User: The target is the ATP synthase delta/epsilon subunit beta-sandwich domain protein from Varibaculum.

Target sequence: MSSLSVKVVTRSGELFSGQAGFVSLPTTEGSLGILPGHLPFFGTITAGNVKVGMKENDPDARVFEVVPGFVSVDDDRVTIVVDGL

Starting nanobody, numbered sequentially: DVQLVESGGGLVQAGGSLRLSCAASGFTFDDYIDYWGRQAPGKGREWVSGIKGDGSYTAYASSVKGRFTISRDNAKNTLYLQMNNLKPEDTALYYCARVVLEDDEPPKEYWGQGTQVTVSS

Modelled complex:
Amino acid sequence: MSSLSVKVVTRSGELFSGQAGFVSLPTTEGSLGILPGHLPFFGTITAGNVKVGMKENDPDARVFEVVPGFVSVDDDRVTIVVDGL
Amino acid sequence: DVQLVESGGGLVQAGGSLRLSCAASGFTFDDYIDYWGRQAPGKGREWVSGIKGDGSYTAYASSVKGRFTISRDNAKNTLYLQMNNLKPEDTALYYCARVVLEDDEPPKEYWGQGTQVTVSS
């Protein structure tokens, strides 16, 4: 029974902090999905939609339209740093 | 108490190089992410390059990859951005930032005031 600890941070403060089962990120190579247990990762986020939900294709997922930024993943922590919505 | 101070900006000809520095002080935690951003006249802010606090990973925006190199000097608590082959479109206010990751706290982001880089054609 594992989950991600997800934080979405902007210059204005924290947009989201909570547990999730799935995070979808826009990248230059398409959407990237993060599940619990994902290997350490640090990468670029392009403009698009970040989705944070309990499962892939979650109809109740929180959706953040973001500008380019970055993501850091380790130990089931997902930290997304962007310049707002 | 905490402070980030950029330096090294200036006027440079296209094709030239500059090295930006960001001196960090007052921070007591060592789980963080540092990055450089920039804001050009009439445009929004753009993420340029980031580095994890332990130096293990770096990443670059596609517009600067191959030309810019991010690095750190842990002994000086200083972040650097080496900028080569500069172009007029690199003209911007460059700022460094630190995202502090505490186990039991919301992440906090701190910014410097920025240093101006102007690239003439």

Expert: The structures, and whether each mutation strengthens, weakens or maintains binding, are computed rather than measured.

User: What does the first trial, Pro107Asp in the binder's CDR3, do?

Expert: Predicted binding is about the same, so the start remains the current lead. Aspartate keeps proline's contacts with target Lys7 and Val9, adding a salt bridge to Lys7 and a backbone hydrogen bond to target Glu14. Repulsion from Glu14 may cancel those gains.

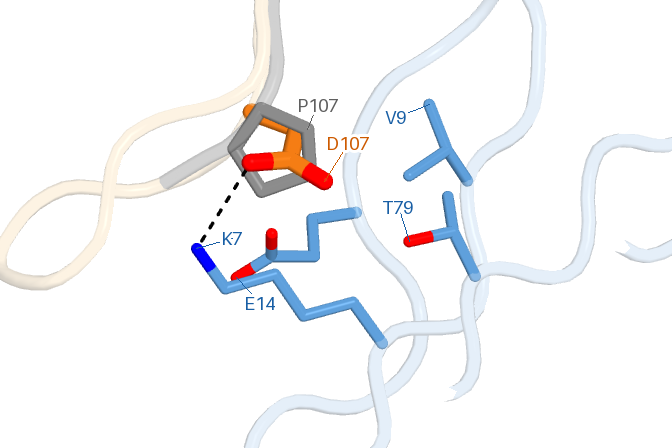
Pro107Asp (old side chain gray, new orange) with target Lys7, Val9 and Glu14 (blue). These views use one predicted model apiece and draw its polar contacts as dashes; a bond that most other predictions lack is treated as absent in the text.

User: What about Ile33Gln, Glu105Gln and Glu109Tyr together?

Expert: They leave predicted binding essentially unchanged. In CDR1, Gln33 trades packing against target Phe42 and Phe70 for a hydrogen bond to Ser72. In CDR3, Gln105 makes no lasting contact, while Tyr109 settles against target Thr10, Arg11 and Val81. Gains and losses may balance.

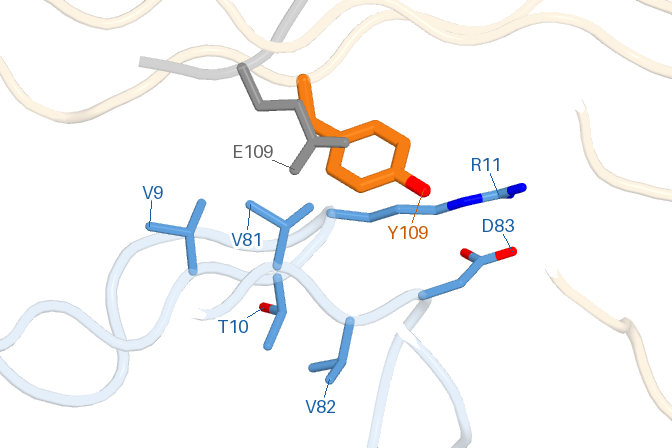
Glu109Tyr with target Thr10, Arg11 and Val81.

User: And Asp31Glu in CDR1?

Expert: The variant is predicted to bind about equally well. Either acid forms a salt bridge with target Arg77, so the extra length seems unimportant.

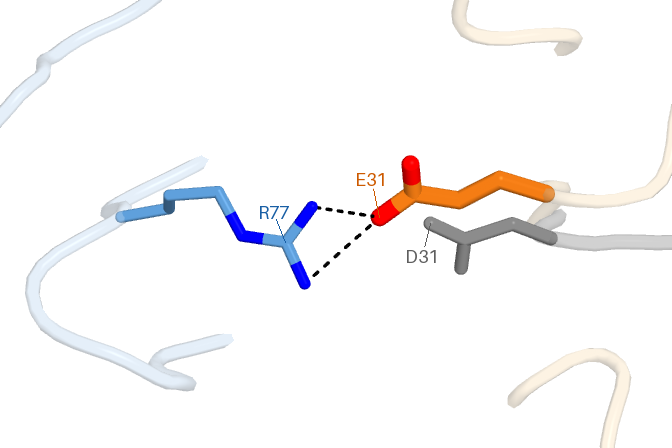
Asp31Glu with target Arg77.

User: How does Lys52Leu in CDR2 fare?

Expert: It is predicted to weaken binding. Lysine lies against target Phe42, hydrogen-bonds to Ser72 and forms a salt bridge with Asp74. The variant cannot be placed reliably, but leucine's inability to make either polar interaction is a plausible cause.

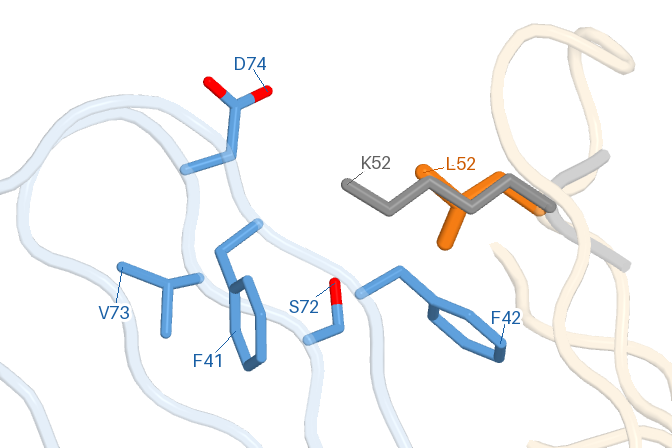
Lys52Leu with target Phe42, Ser72 and Asp74.

User: What about Ala59Thr, also in CDR2?

Expert: Predicted binding holds steady. Threonine keeps alanine's contact with target Phe42 and reaches Gly43, with no evident benefit.

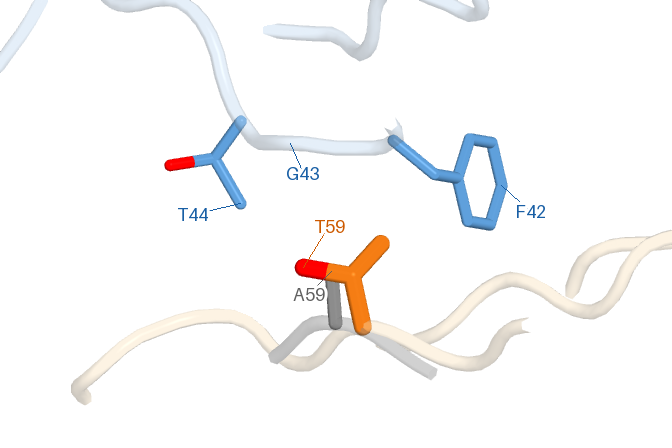
Ala59Thr with target Phe42, Gly43 and Thr44.

User: And Asp31Tyr?

Expert: Binding is predicted to stay much the same. Tyrosine gives up the salt bridge to target Arg77, but binder Asp103 takes it over, which may compensate.

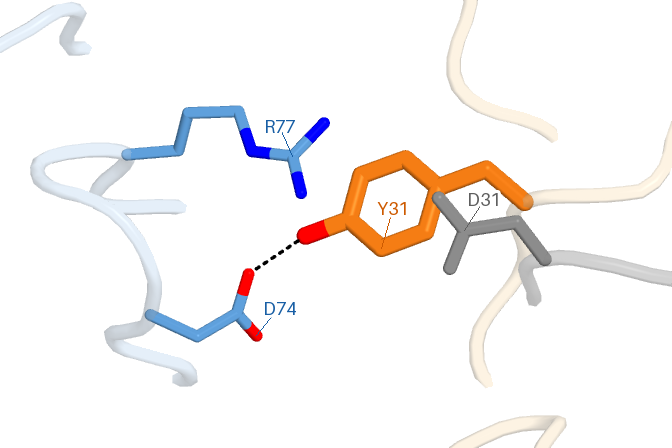
Asp31Tyr with target Asp74 and Arg77.

User: What happens with Tyr35Asn in CDR1?

Expert: This variant is predicted to bind more weakly. Tyrosine rests on target Phe70 and Val81, a hydrophobic patch on the strands. Small, polar asparagine probably covers it poorly, though there is no dependable model of this complex.

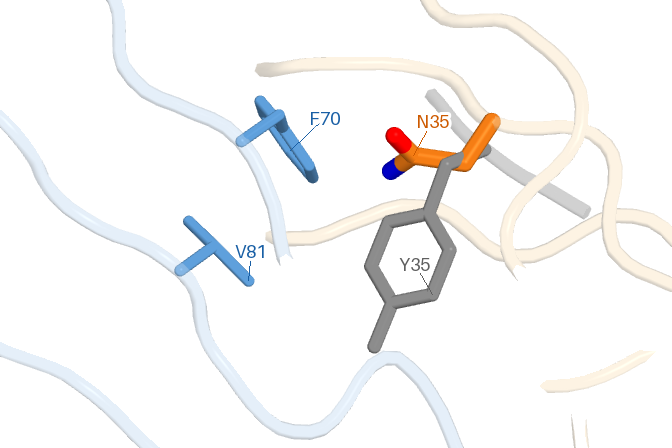
Tyr35Asn with target Phe70 and Val81.

User: How about Pro107Ala?

Expert: It is predicted to strengthen binding, and this variant becomes the current lead. Alanine loses the packing against target Lys7, keeps Val9 and gains a backbone hydrogen bond to Glu14. Unlike proline it has a backbone NH to donate, and it probably outperforms aspartate by making that bond without charge repulsion.

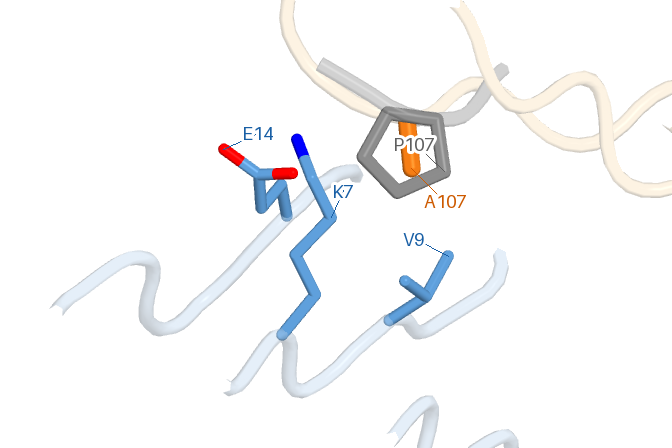
Pro107Ala with target Lys7, Val9 and Glu14.

User: With Ala107 in place, what does Tyr35Phe do?

Expert: It is predicted to diminish binding sharply. The ring still meets target Phe70 and adds Val81, while binder Glu109 gains contacts with target Val9 and Gly13. These changes do not explain the drop, though the only chemical difference is the missing hydroxyl.

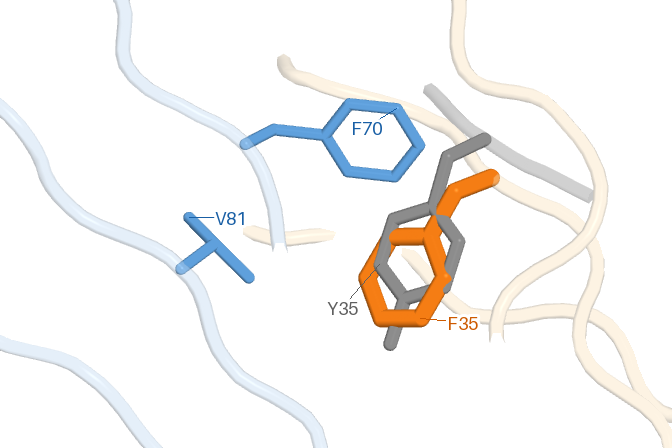
Tyr35Phe with target Phe70 and Val81.

User: And Tyr57Asp, Ala59Leu and Val99Met?

Expert: Together they are predicted to weaken binding. In CDR2, Asp57 keeps target Phe42 but loses Pro40, and Leu59 extends to target Thr44 and Phe70. In CDR3, Met99 reaches target Val9 as well as Val81. Binder Lys52 loses its bonds to target Ser72 and Asp74, which may outweigh the added packing, but no single mutation can be blamed.

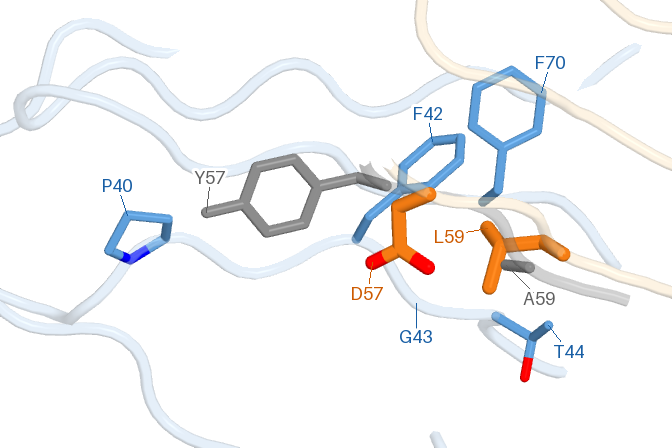
Ala59Leu and Tyr57Asp with target Pro40, Phe42, Thr44 and Phe70.

User: What about Thr58Val, Ala59Ser and Val99Ala?

Expert: The variant is predicted to bind far more weakly. In the current lead, binder Thr58 grazes target Phe42, Ala59 sits against target Phe42 and Gly43, and Val99 meets target Val81. Reduced hydrophobic packing could be responsible, but the variant's placement is uncertain and the effects cannot be separated.

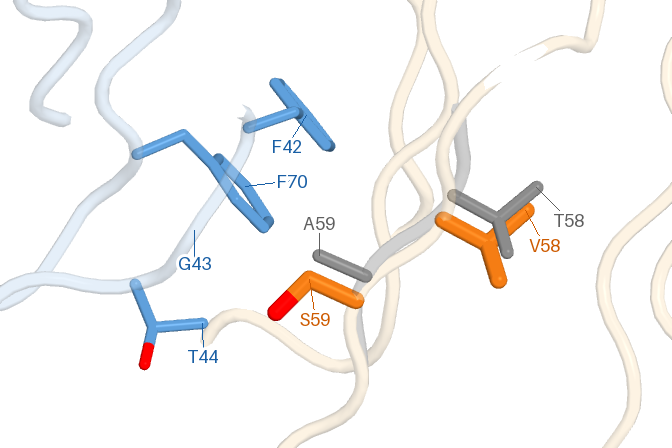
Ala59Ser and Thr58Val with target Phe42, Gly43 and Thr44.

User: And Tyr35Met, Lys52Trp and Thr58Leu?

Expert: This set is predicted to weaken binding greatly, and no reliable bound arrangement emerges. Besides altering the peripheral Thr58, it removes the binder's ring on target Phe70 and its charge beside target Asp74. Both losses may contribute, given the earlier single mutations.

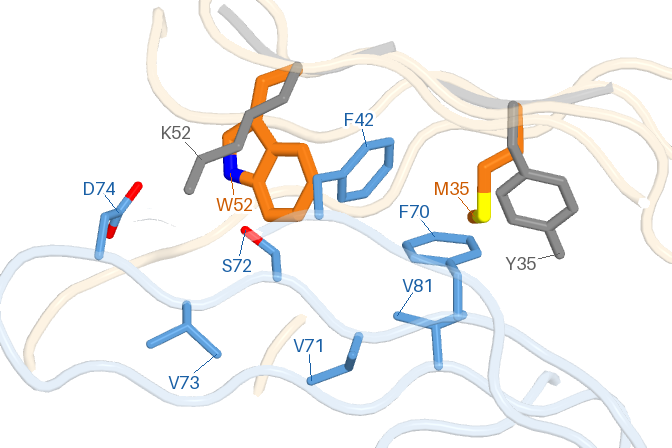
Lys52Trp and Tyr35Met, overlaid on the earlier design's pose, with target Phe42, Phe70, Asp74 and Val81.

User: What does Glu109Leu do?

Expert: It is predicted to boost binding and joins Ala107 in the current lead. Glutamate only brushes the target, whereas leucine packs against target Arg11, presumably along its hydrocarbon stem. Binder Leu109 is not alone in changing contacts: Ile33 leaves target Thr79, while Tyr35 gains packing with target Val81 and Asp83 and a hydrogen bond to the latter, suggesting a role for its hydroxyl.

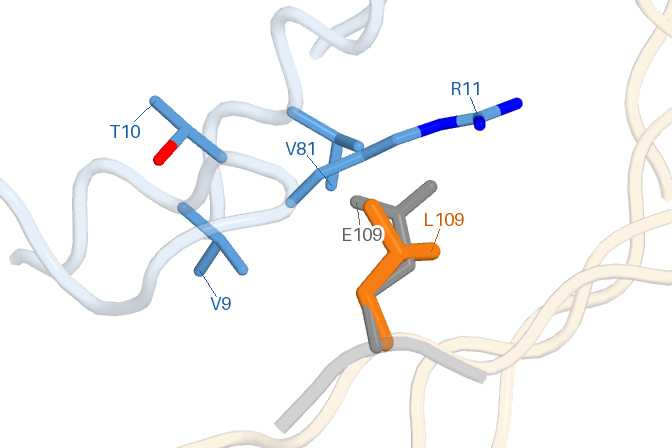
Glu109Leu with target Val9, Thr10, Arg11 and Val81.

User: How do Asp31Leu, Leu101Ile and Leu109Ala fare?

Expert: They are predicted to diminish binding substantially. Binder Leu31 touches target Arg77 without the salt bridge, Ile101 in CDR3 gains packing with target Thr79, and Ala109 scarcely reaches target Arg11. Framework Arg45 also loses target Gly84. Since binder Asp31 was replaceable earlier, shortening Leu109 is a suspect, though this trial does not isolate it.

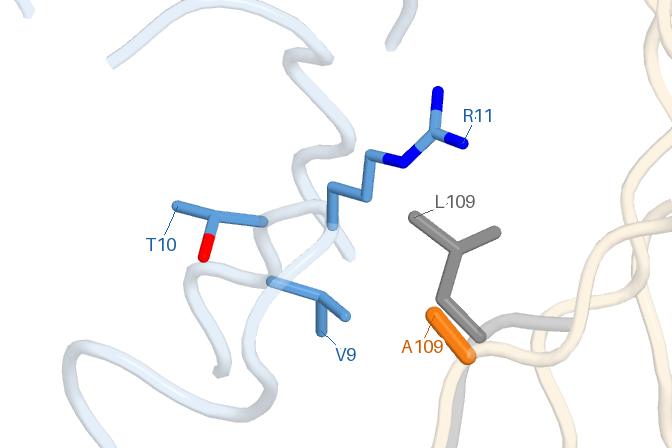
Leu109Ala with target Val9, Thr10 and Arg11.

User: What about Gly50Tyr in CDR2?

Expert: The variant is predicted to bind more weakly. Glycine hardly meets target Phe42, while tyrosine contacts Phe42, Phe70 and Ser72 and hydrogen-bonds to the Val71 backbone. However, binder Ile33, Lys52 and Ala59 lose contacts with target Phe42, Ser72 and Gly43, respectively, suggesting that the ring crowds its neighbors.

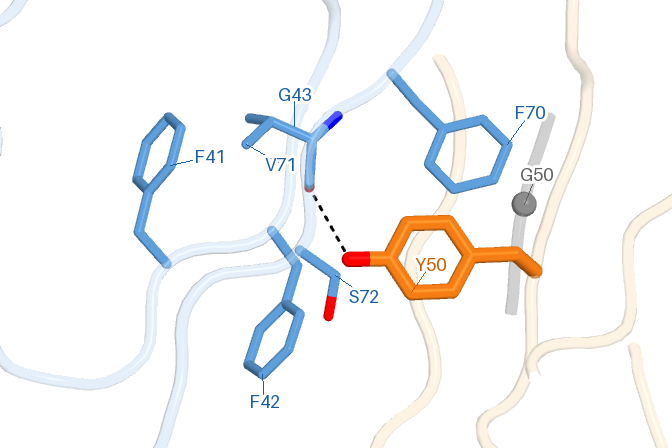
Gly50Tyr with target Phe42, Phe70, Val71 and Ser72.

User: And Gly50Leu?

Expert: It is predicted to weaken binding severely. Leucine reaches target Phe42 and Phe70, but binder Lys52 and Ala59 suffer the same losses, and framework Tyr60 loses its backbone hydrogen bond to target Thr44. Bulk here again seems disruptive.

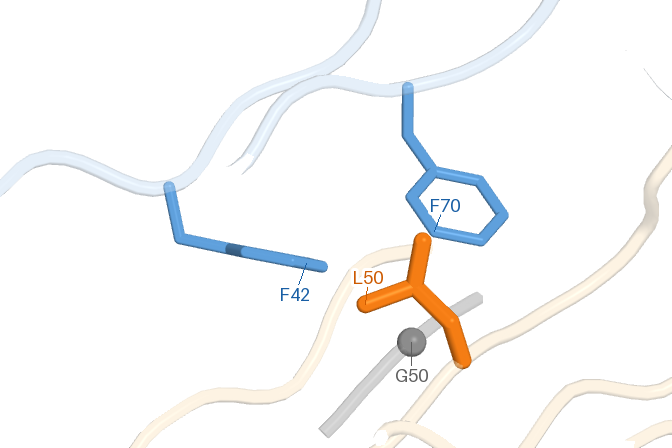
Gly50Leu with target Phe42 and Phe70.

User: What happens with Asp30Ser, Ile33Leu and Tyr57Gly?

Expert: The variant is predicted to bind more tightly and becomes the current lead. Binder position 30 has no stable contact either way. Leu33 keeps target Phe70 and exchanges Phe42 for Ser72 and Thr79, while Gly57 largely gives up target Pro40 and Phe42. Binder Trp47 gains target Pro68, although Arg45 loses target Gly84 and Lys52 its hydrogen bond to target Ser72. The set may fit the strands better, but the credit cannot be divided.

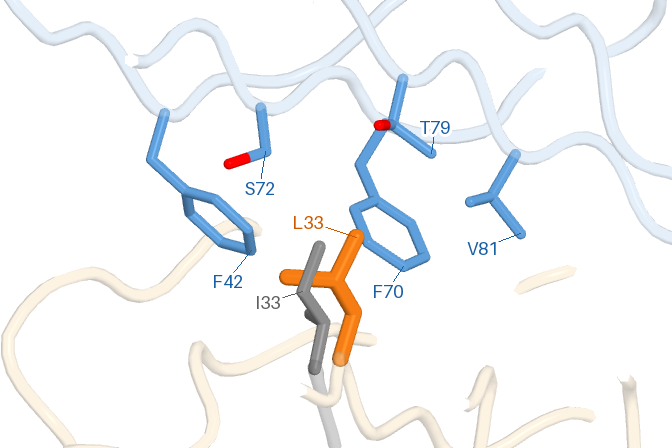
Ile33Leu with target Phe42, Phe70, Ser72 and Thr79.

User: And Leu109Asp?

Expert: It is predicted to diminish binding. Despite its complementary charge, aspartate only skims target Arg11, and binder Tyr35 loses its hydrogen bond to target Asp83. Packing appears more useful here than negative charge.

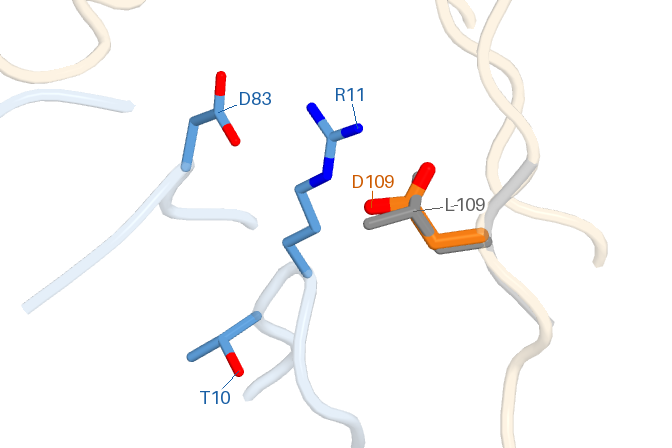
Leu109Asp with target Thr10, Arg11 and Asp83.

User: Which design is best overall?

Expert: The one carrying Asp30Ser, Ile33Leu, Tyr57Gly, Pro107Ala and Glu109Leu. It is predicted to bind far more tightly than the start, with a confidently modelled interface.

Its sequence: DVQLVESGGGLVQAGGSLRLSCAASGFTFSDYLDYWGRQAPGKGREWVSGIKGDGSGTAYASSVKGRFTISRDNAKNTLYLQMNNLKPEDTALYYCARVVLEDDEPAKLYWGQGTQVTVSS

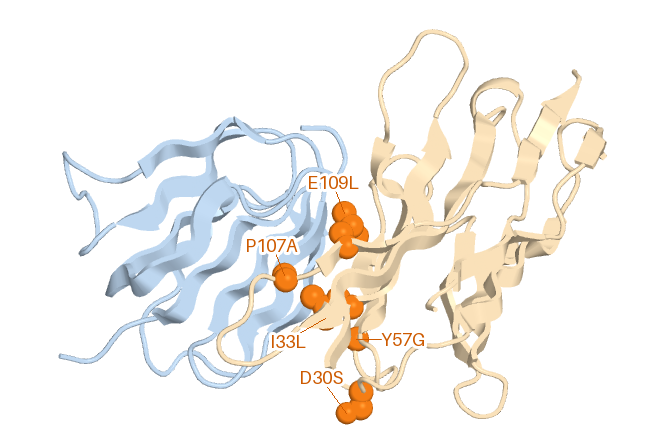
The final complex, target pale blue and binder pale orange, with side chains that differ from the start as orange spheres.

User: What does this target want from a binder?

Expert: The predictions favor hydrophobic cover over target Phe42, Phe70 and Val81, supplied by binder Leu33, Tyr35, Trp47, Ala59 and Val99. Around that patch, binder Lys52 pairs with target Asp74, while binder Arg45, Tyr35 and Tyr95 bond to target Asp83. In CDR3, they favor alanine at 107, whose backbone bonds to target Glu14, and leucine at 109 against target Arg11.

Binder position 31 tolerates glutamate or tyrosine, and 59 accepts threonine. The predictions argue against bulk at Gly50, an acid at 109, removing the charge of Lys52, or replacing Tyr35, even with phenylalanine.